# Designing a minibinder for holo-[acyl-carrier-protein] synthase

The target is holo-[acyl-carrier-protein] synthase from Actinomycetes.

Target sequence: MTHPELTPYPRIPAPSQGDAAGPGVCVPALGVDLVHIPGVAEQLAHPGTAFLEVLSPVERRLMHQRTPARRAEFVAGRYAAKEAVVKAWEQALVGQPPVLGVEELRYAEISVEHDPWGRLIVRLAGCVAERFAASCPGCRLQVSLSHDGEYAVAHALLVRA

Starting binder: GTGRAERLIERIVELMKMPRDSEEAKEARREIAEFAEGLSDEELKEVARRLADSYYLGLRIYFKNPEYQKPGMKKFLKFLDDALKAKRQ

A model of the two together, with the target as the first chain:
């Protein structure tokens, strides 16, 4: 009889050259990104900056729910999360051509939102959603983020659903 | 002159084709940040005007870290904001 007192942590597989060369995706895949919060604050202080275009409409509403002093860290966290998602996606497709050019990537289409209990969820939209579904069928994304001091950090995990 | 602006544009376009975490991309970002230190404001504005529509967010992303934001690069990123606003009017 097994005694399941501990749940093993998810294993992240080592990269496989054979898997990377095949038609399938390499999952689980992960990405991490680190964002300098004062750098974001400097950008947000520029009147009419286009930098807020990285946020979806839902994320803009969430940002506005923060006090002004906390908005830069919010934006930095979302920015880090979106980059982490892209990096996980790139890792899942190792050995394959890119499926999305830099100019096709609309960061607002990677929306980091909340479930009813405040847990982070990722919602994809538009071209990003279409290319993700085509390139990573049956997969889903999870994110976690934190900020402390001058930095926000985010991790993304891409897994088979 | 315009030769320096063109070289910067070409290197940026090359960078945008590299995987984000590759050593090649890290080296290209350092080279671009250093090269921008040698360009005049007029040259940086020209590059910004030509790249804003296609590469604005990519440039903000690839150069977000403080190690790449020397004074020339900071001016370039500000000119990039200005160029994008002008094109949307």
């Amino acid at each position: 009889m097994t005694h399941p007192e501990l749940t093993p942590y998810p294993r992240i597989p080592a990269p496989s050259q054979g898997d990377a060369a095949g038609p399938g995706v390499c999952v689980p895949a992960l990405g991490v990104d680190l964002v300098h919060i004062p750098g974001v604050a400097e950008q947000l202080a520029h009147p009419g900056t286009a930098f807020l275009e990285v946020l979806s409409p839902v994320e803009r509403r969430l940002m506005h729910q923060r006090t002004p002093a906390r908005r830069a860290e919010f934006v930095a966290g979302r920015y880090a999360a979106k980059e982490a998602v892209v990096k996980a996606w790139e890792q899942a497709l190792v050995g394959q051509p890119p499926v999305l050019g830099v100019e096709e990537l609309r960061y607002a289409e990677i929306s980091v939102e909340h479930d009813p209990w405040g847990r982070l969820i990722v919602r994809l939209a538009g071209c990003v959603a279409e290319r993700f579904a085509a390139s990573c069928p049956g997969c889903r994304l999870q994110v976690s983020l934190s900020h402390d001091g001058e930095y926000a950090v985010a991790h993304a995990l891409l897994v088979r659903a | 002159g315009t030769g320096r602006a063109e070289r910067l544009i070409e290197r940026i376009v090359e960078l945008m084709k590299m995987p984000r975490d590759s050593e090649e991309a890290k080296e290209a970002r350092r080279e671009i940040a250093e090269f921008a230190e040698g360009l005049s404001d007029e040259e940086l504005k020209e590059v910004a005007r030509r790249l804003a529509d296609s590469y604005y967010l990519g440039l903000r992303i690839y150069f977000k870290n403080p190690e790449y934001q020397k004074p020339g690069m900071k001016k370039f990123l500000k000119f990039l904001d200005d160029a994008l606003k002008a094109k949307r009017q």

Every structure and effect described here is computed rather than measured.

## Step 1: K64R

Following K64R, the complex shows impaired predicted binding. In helix 3 of the binder, K64 forms a salt bridge with target D33 and rests against V35 and Y79. Arginine keeps the charge, yet yields no reliable pose, so its broader tip may fit this site poorly. The starting binder remains the working design.

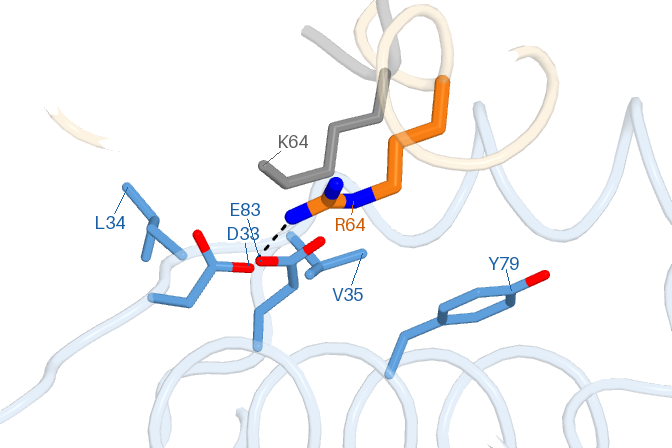
K64R near target D33, V35 and Y79, with the old side chain gray, the new one orange and target residues blue. Throughout, dashed lines are the polar contacts of just the one model drawn; the text follows the consensus of the predictions, so the two can differ.

## Step 2: R60D, I61V and K85R

Calculations indicate that these changes disfavor complex formation, and they are dropped. In helix 3, binder R60 hydrogen-bonds to target Q43 and touches F51, while binder I61 lies against target Y79, E83 and Y107. Binder K85, in helix 4, only grazes target G48. Shortening two contacting side chains and reversing a charge could explain the loss, but the variant's placement is uncertain and no single change can be blamed.

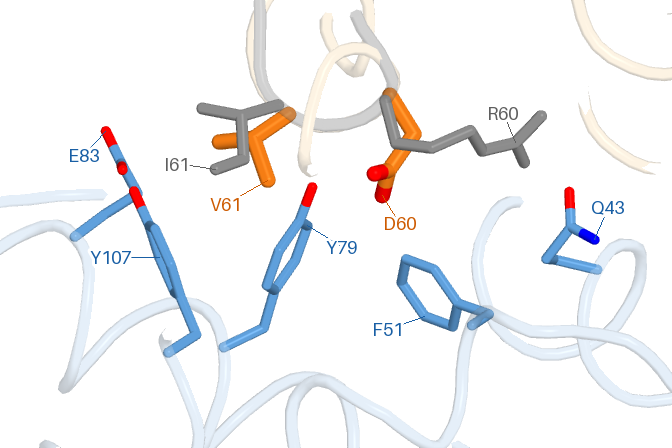
R60D and I61V overlaid on the earlier pose, near target Q43, F51, Y79, E83 and Y107.

## Step 3: I32L, Y56F and K78F

This combination is expected to strengthen binding greatly and becomes the working design. Binder position 32, in helix 2, makes no lasting target contact with either side chain. Y56F, in helix 3, gives up a hydrogen bond to the backbone of target F51 but stays against A50. In helix 4, K78 hardly reaches target H46, whereas F78 lies across E42, Q43 and H46.

The pose shifts, and binder D81 and D82 gain hydrogen bonds to the target's A50 backbone and H46, respectively. The ring's broad contact is a plausible contributor, although the three changes share the credit.

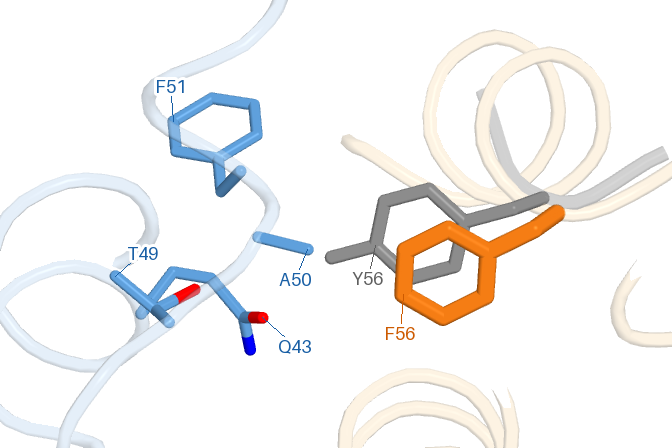
Y56F beside target Q43, T49, A50 and F51.

## Step 4: F78I

Introducing F78I is predicted to lower binding sharply. Isoleucine keeps the contact with target H46 but loses E42 and Q43. Both side chains are hydrophobic, which suggests that this patch rewards the reach and flat face of a ring. F78 stays.

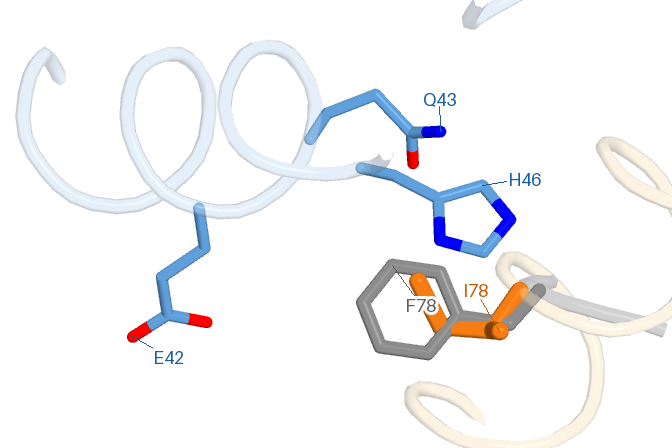
F78I beside target E42, Q43 and H46.

## Step 5: S54A

For predicted binding, S54A is beneficial, and it joins the working design. This helix 3 serine only brushes target E103, and alanine has no consistent contact. Elsewhere, binder Y55 gains hydrogen bonds to target T49 and the F51 backbone, and binder L59 meets target Q43, while binder K74 and F78 loosen their hold on target E42. Alanine favors helices, so it may act indirectly by steadying helix 3.

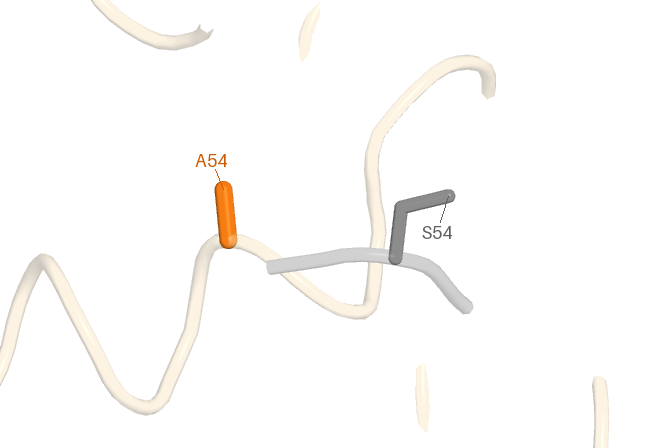
S54A, with the old binder overlaid on the new pose and no target residue close enough to draw.

## Step 6: R20N, K74N and F78Q

With these changes, the binder is expected to fall far behind the working design, so they are discarded. R20, in a binder loop, forms salt bridges with target E83 and E90 and a hydrogen bond with Y107. In helix 4, binder K74 skims target E42 and binder F78 rests on target H46. The variant cannot be placed confidently. Losing the ring is a suspect, given step 4, but the effects cannot be separated.

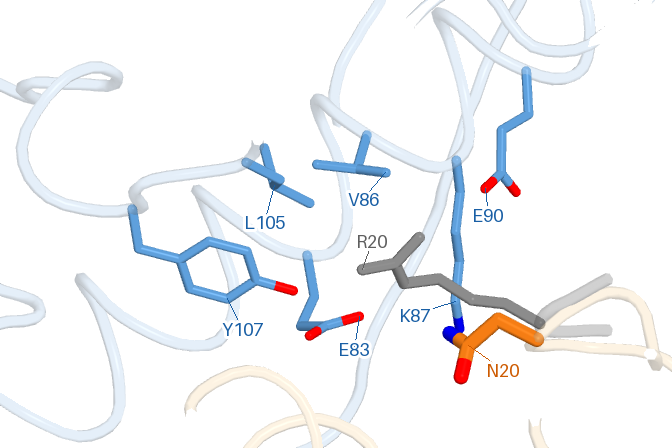
R20N overlaid on the earlier pose, near target E83, V86, K87, E90 and Y107.

## Step 7: Q69Y

After Q69Y, the modelled complex shows weaker binding. This binder loop residue trades a hydrogen bond with target H36 for one with Q43. Binder K74 regains its salt bridge with target E42, but binder Y55, R60 and Y62 each lose a polar contact. The bulkier tyrosine may disturb more than it adds, and Q69 is retained.

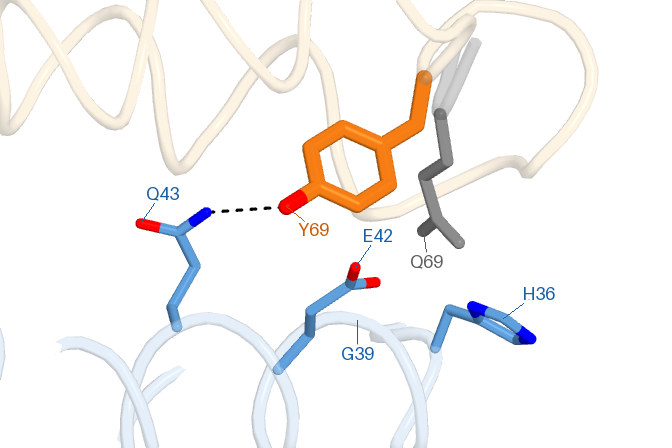
Q69Y among target H36, G39, E42 and Q43.

## Step 8: K85R

Calculations indicate that K85R alone strongly disfavors complex formation. Binder K85 now hydrogen-bonds to the backbone of target P47 and G48, and arginine does the same, so local contacts do not explain the result. The pose shifts, however, and among other differences binder Y55 loses its hydrogen bond to target T49. Accommodating the larger group may come at a cost elsewhere. Lysine stays.

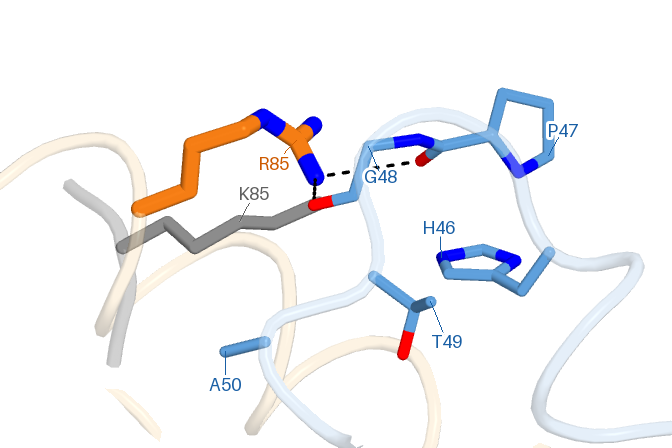
K85R beside the target loop containing H46, P47, G48 and T49.

## Step 9: R20F

R20F is expected to strengthen binding and enters the working design. The binder surrenders its arginine's salt bridges with target E83 and E90, and the phenylalanine finds no steady partner. Meanwhile, binder F56 gains contact with target E53, and binder F78 with target Q43. These contacts do not fully explain the gain, but the arginine's salt bridges appear dispensable, so their loss alone is unlikely to account for step 6.

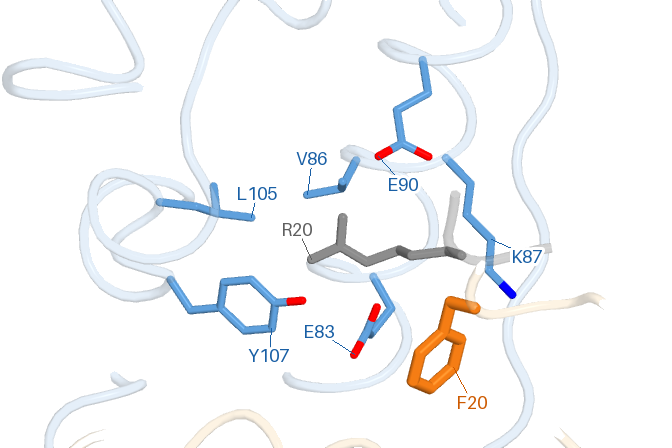
R20F with target E83, V86, K87, E90 and Y107.

## Step 10: D21E, D82A and L84V

Introducing this set is predicted to reduce binding greatly, with no dependable pose, and it is set aside. Binder D21, in a loop, and L84, in helix 4, make only glancing contacts with target K87 and A50, respectively. Binder D82 hydrogen-bonds to target H46, which an alanine side chain cannot do. That is the most visible loss, though it is not tested alone.

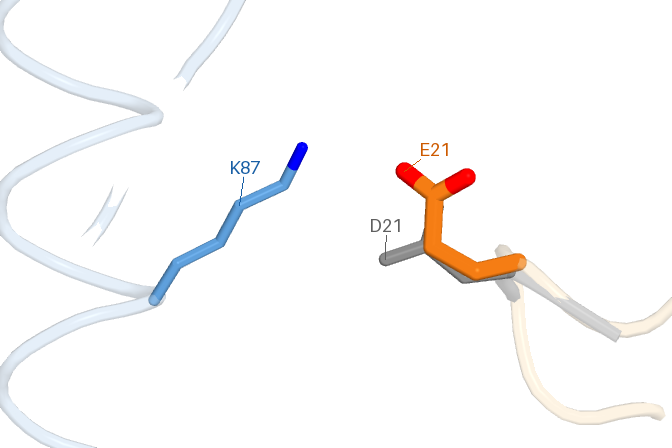
D21E overlaid on the earlier pose, near target K87.

## Step 11: L59T, F78K and L84V

For predicted binding, these changes are highly detrimental, and none is kept. Binder L59 lies against target Q43 and F51, and binder F78 against target Q43 and H46, while L84 is marginal to the interface. No convincing pose emerges. Polar replacements probably strip away packing on Q43 from both helices, and the β-branched threonine and valine may also destabilize those helices.

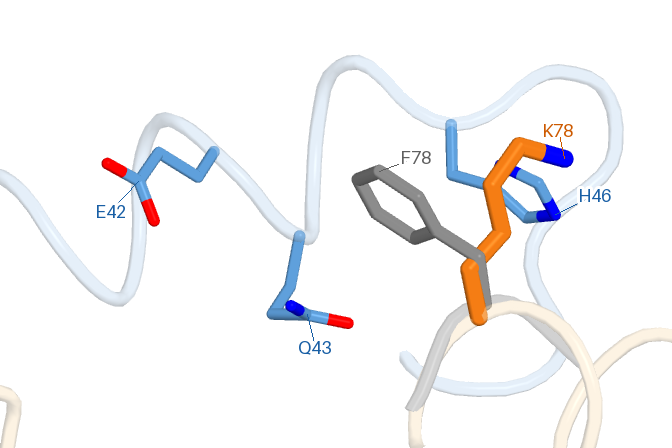
F78K overlaid on the earlier pose, near target E42, Q43 and H46.

## Step 12: L32I, L39F and R88N

A binder carrying these changes is expected to do far worse than the working design, which stands. Binder L32 and the loop residue L39 have no regular target contact, whereas R88, in helix 4, forms a salt bridge with target E53. Asparagine is shorter and uncharged. With the pose unresolved, either the lost charge pair or disturbed packing within the binder could be responsible.

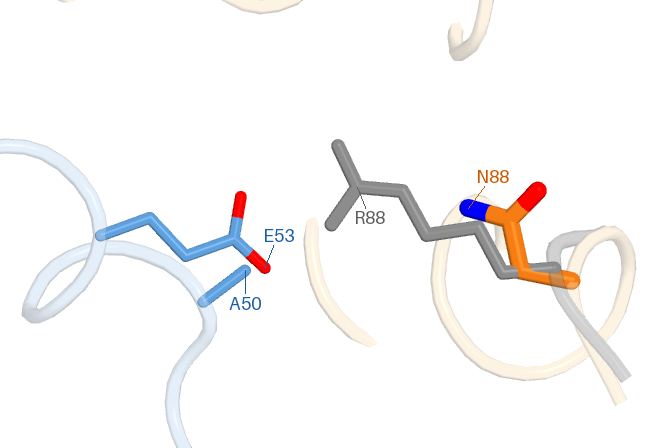
R88N overlaid on the earlier pose, near target A50 and E53.

## Step 13: M16Q

Following M16Q, the complex shows severely impaired predicted binding and a shifted pose. This helix 1 methionine touches target V102 in the starting binder, but neither side chain now makes a steady contact. The interface offers no direct explanation, though methionine may support the binder's own fold. M16 is kept.

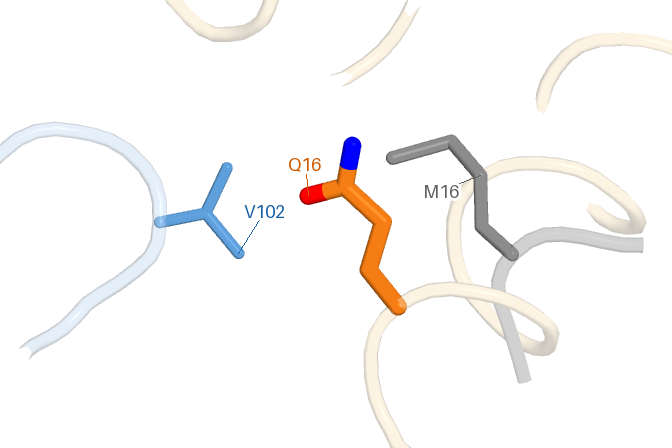
M16Q with target V102.

## Step 14: Y55E

Calculations indicate that Y55E strongly disfavors complex formation, leaving no trustworthy pose. Binder Y55 hydrogen-bonds to target T49 while its ring covers A50 and F51. Glutamate removes the ring and brings a charge to a largely nonpolar patch, a likely mismatch. Tyrosine remains.

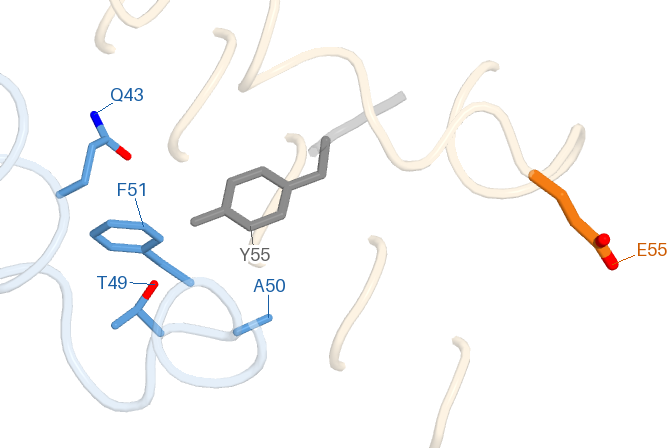
Y55E overlaid on the earlier pose, near target Q43, T49, A50 and F51.

## Step 15: Y55K, P66V and F78L

These changes are expected to weaken binding greatly and are rejected. They remove the binder's rings from target A50 and F51 and from Q43 and H46, and replace the loop proline that rests on target H36. The pose is again uncertain. Both aromatic positions are sensitive to single changes, so either could contribute, and the role of P66V remains unknown.

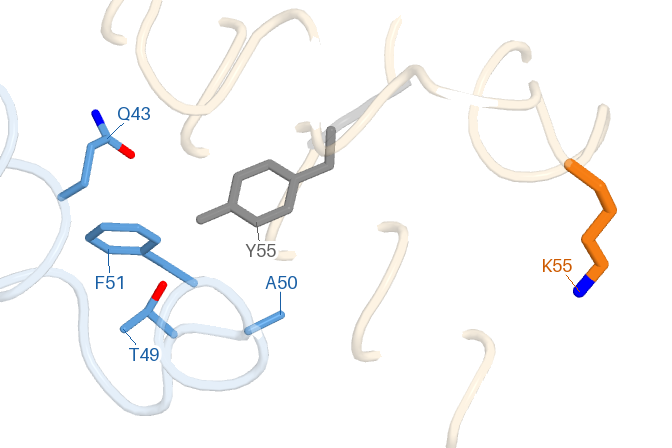
Y55K overlaid on the earlier pose, near target Q43, T49, A50 and F51.

## The resulting design: R20F, I32L, S54A, Y56F and K78F

The best design carries these changes from steps 3, 5 and 9. Its modelled interface is confident, and its predicted binding is far better than that of the starting binder.

Final sequence: GTGRAERLIERIVELMKMPFDSEEAKEARRELAEFAEGLSDEELKEVARRLADAYFLGLRIYFKNPEYQKPGMKKFLFFLDDALKAKRQ

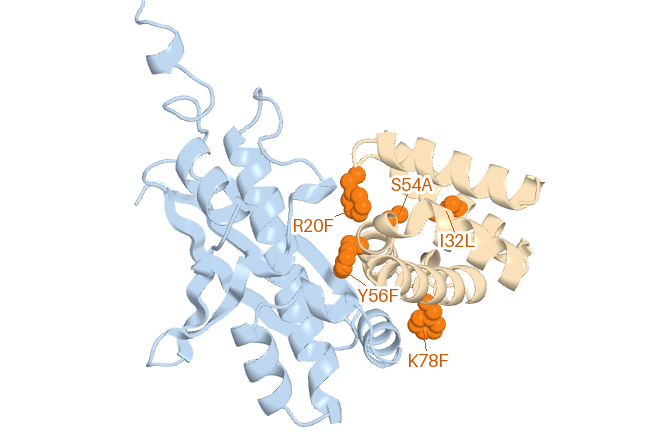
The final complex, with the target pale blue, the binder pale orange and side chains that differ from the start as orange spheres.

## What the target wants

The predictions favor aromatic and hydrophobic side chains from binder helices 3 and 4 around target Q43, H46, A50 and F51. Single changes give the clearest support to tyrosine at binder position 55 and phenylalanine at 78. Binder F56, L59, Y62 and L77 extend this surface, and F63 contacts target V35, G39, V40, Q43, F51 and Y79, although these residues are not tested individually.

Polar contacts surround this packing. Binder R60, K64 and R88 pair with target E83, D33 and E53, respectively. Binder Q69 hydrogen-bonds to target H36, while binder D81, D82 and K85 hold the target stretch from H46 to A50.

The predictions disfavor a charge at binder position 55, loss of the ring at 78, tyrosine at 69, and even the conservative swap of lysine for arginine at 64 or 85. Away from steady contacts, they prefer methionine at 16, alanine at 54 and phenylalanine at 20, where salt bridges to the target appear unnecessary.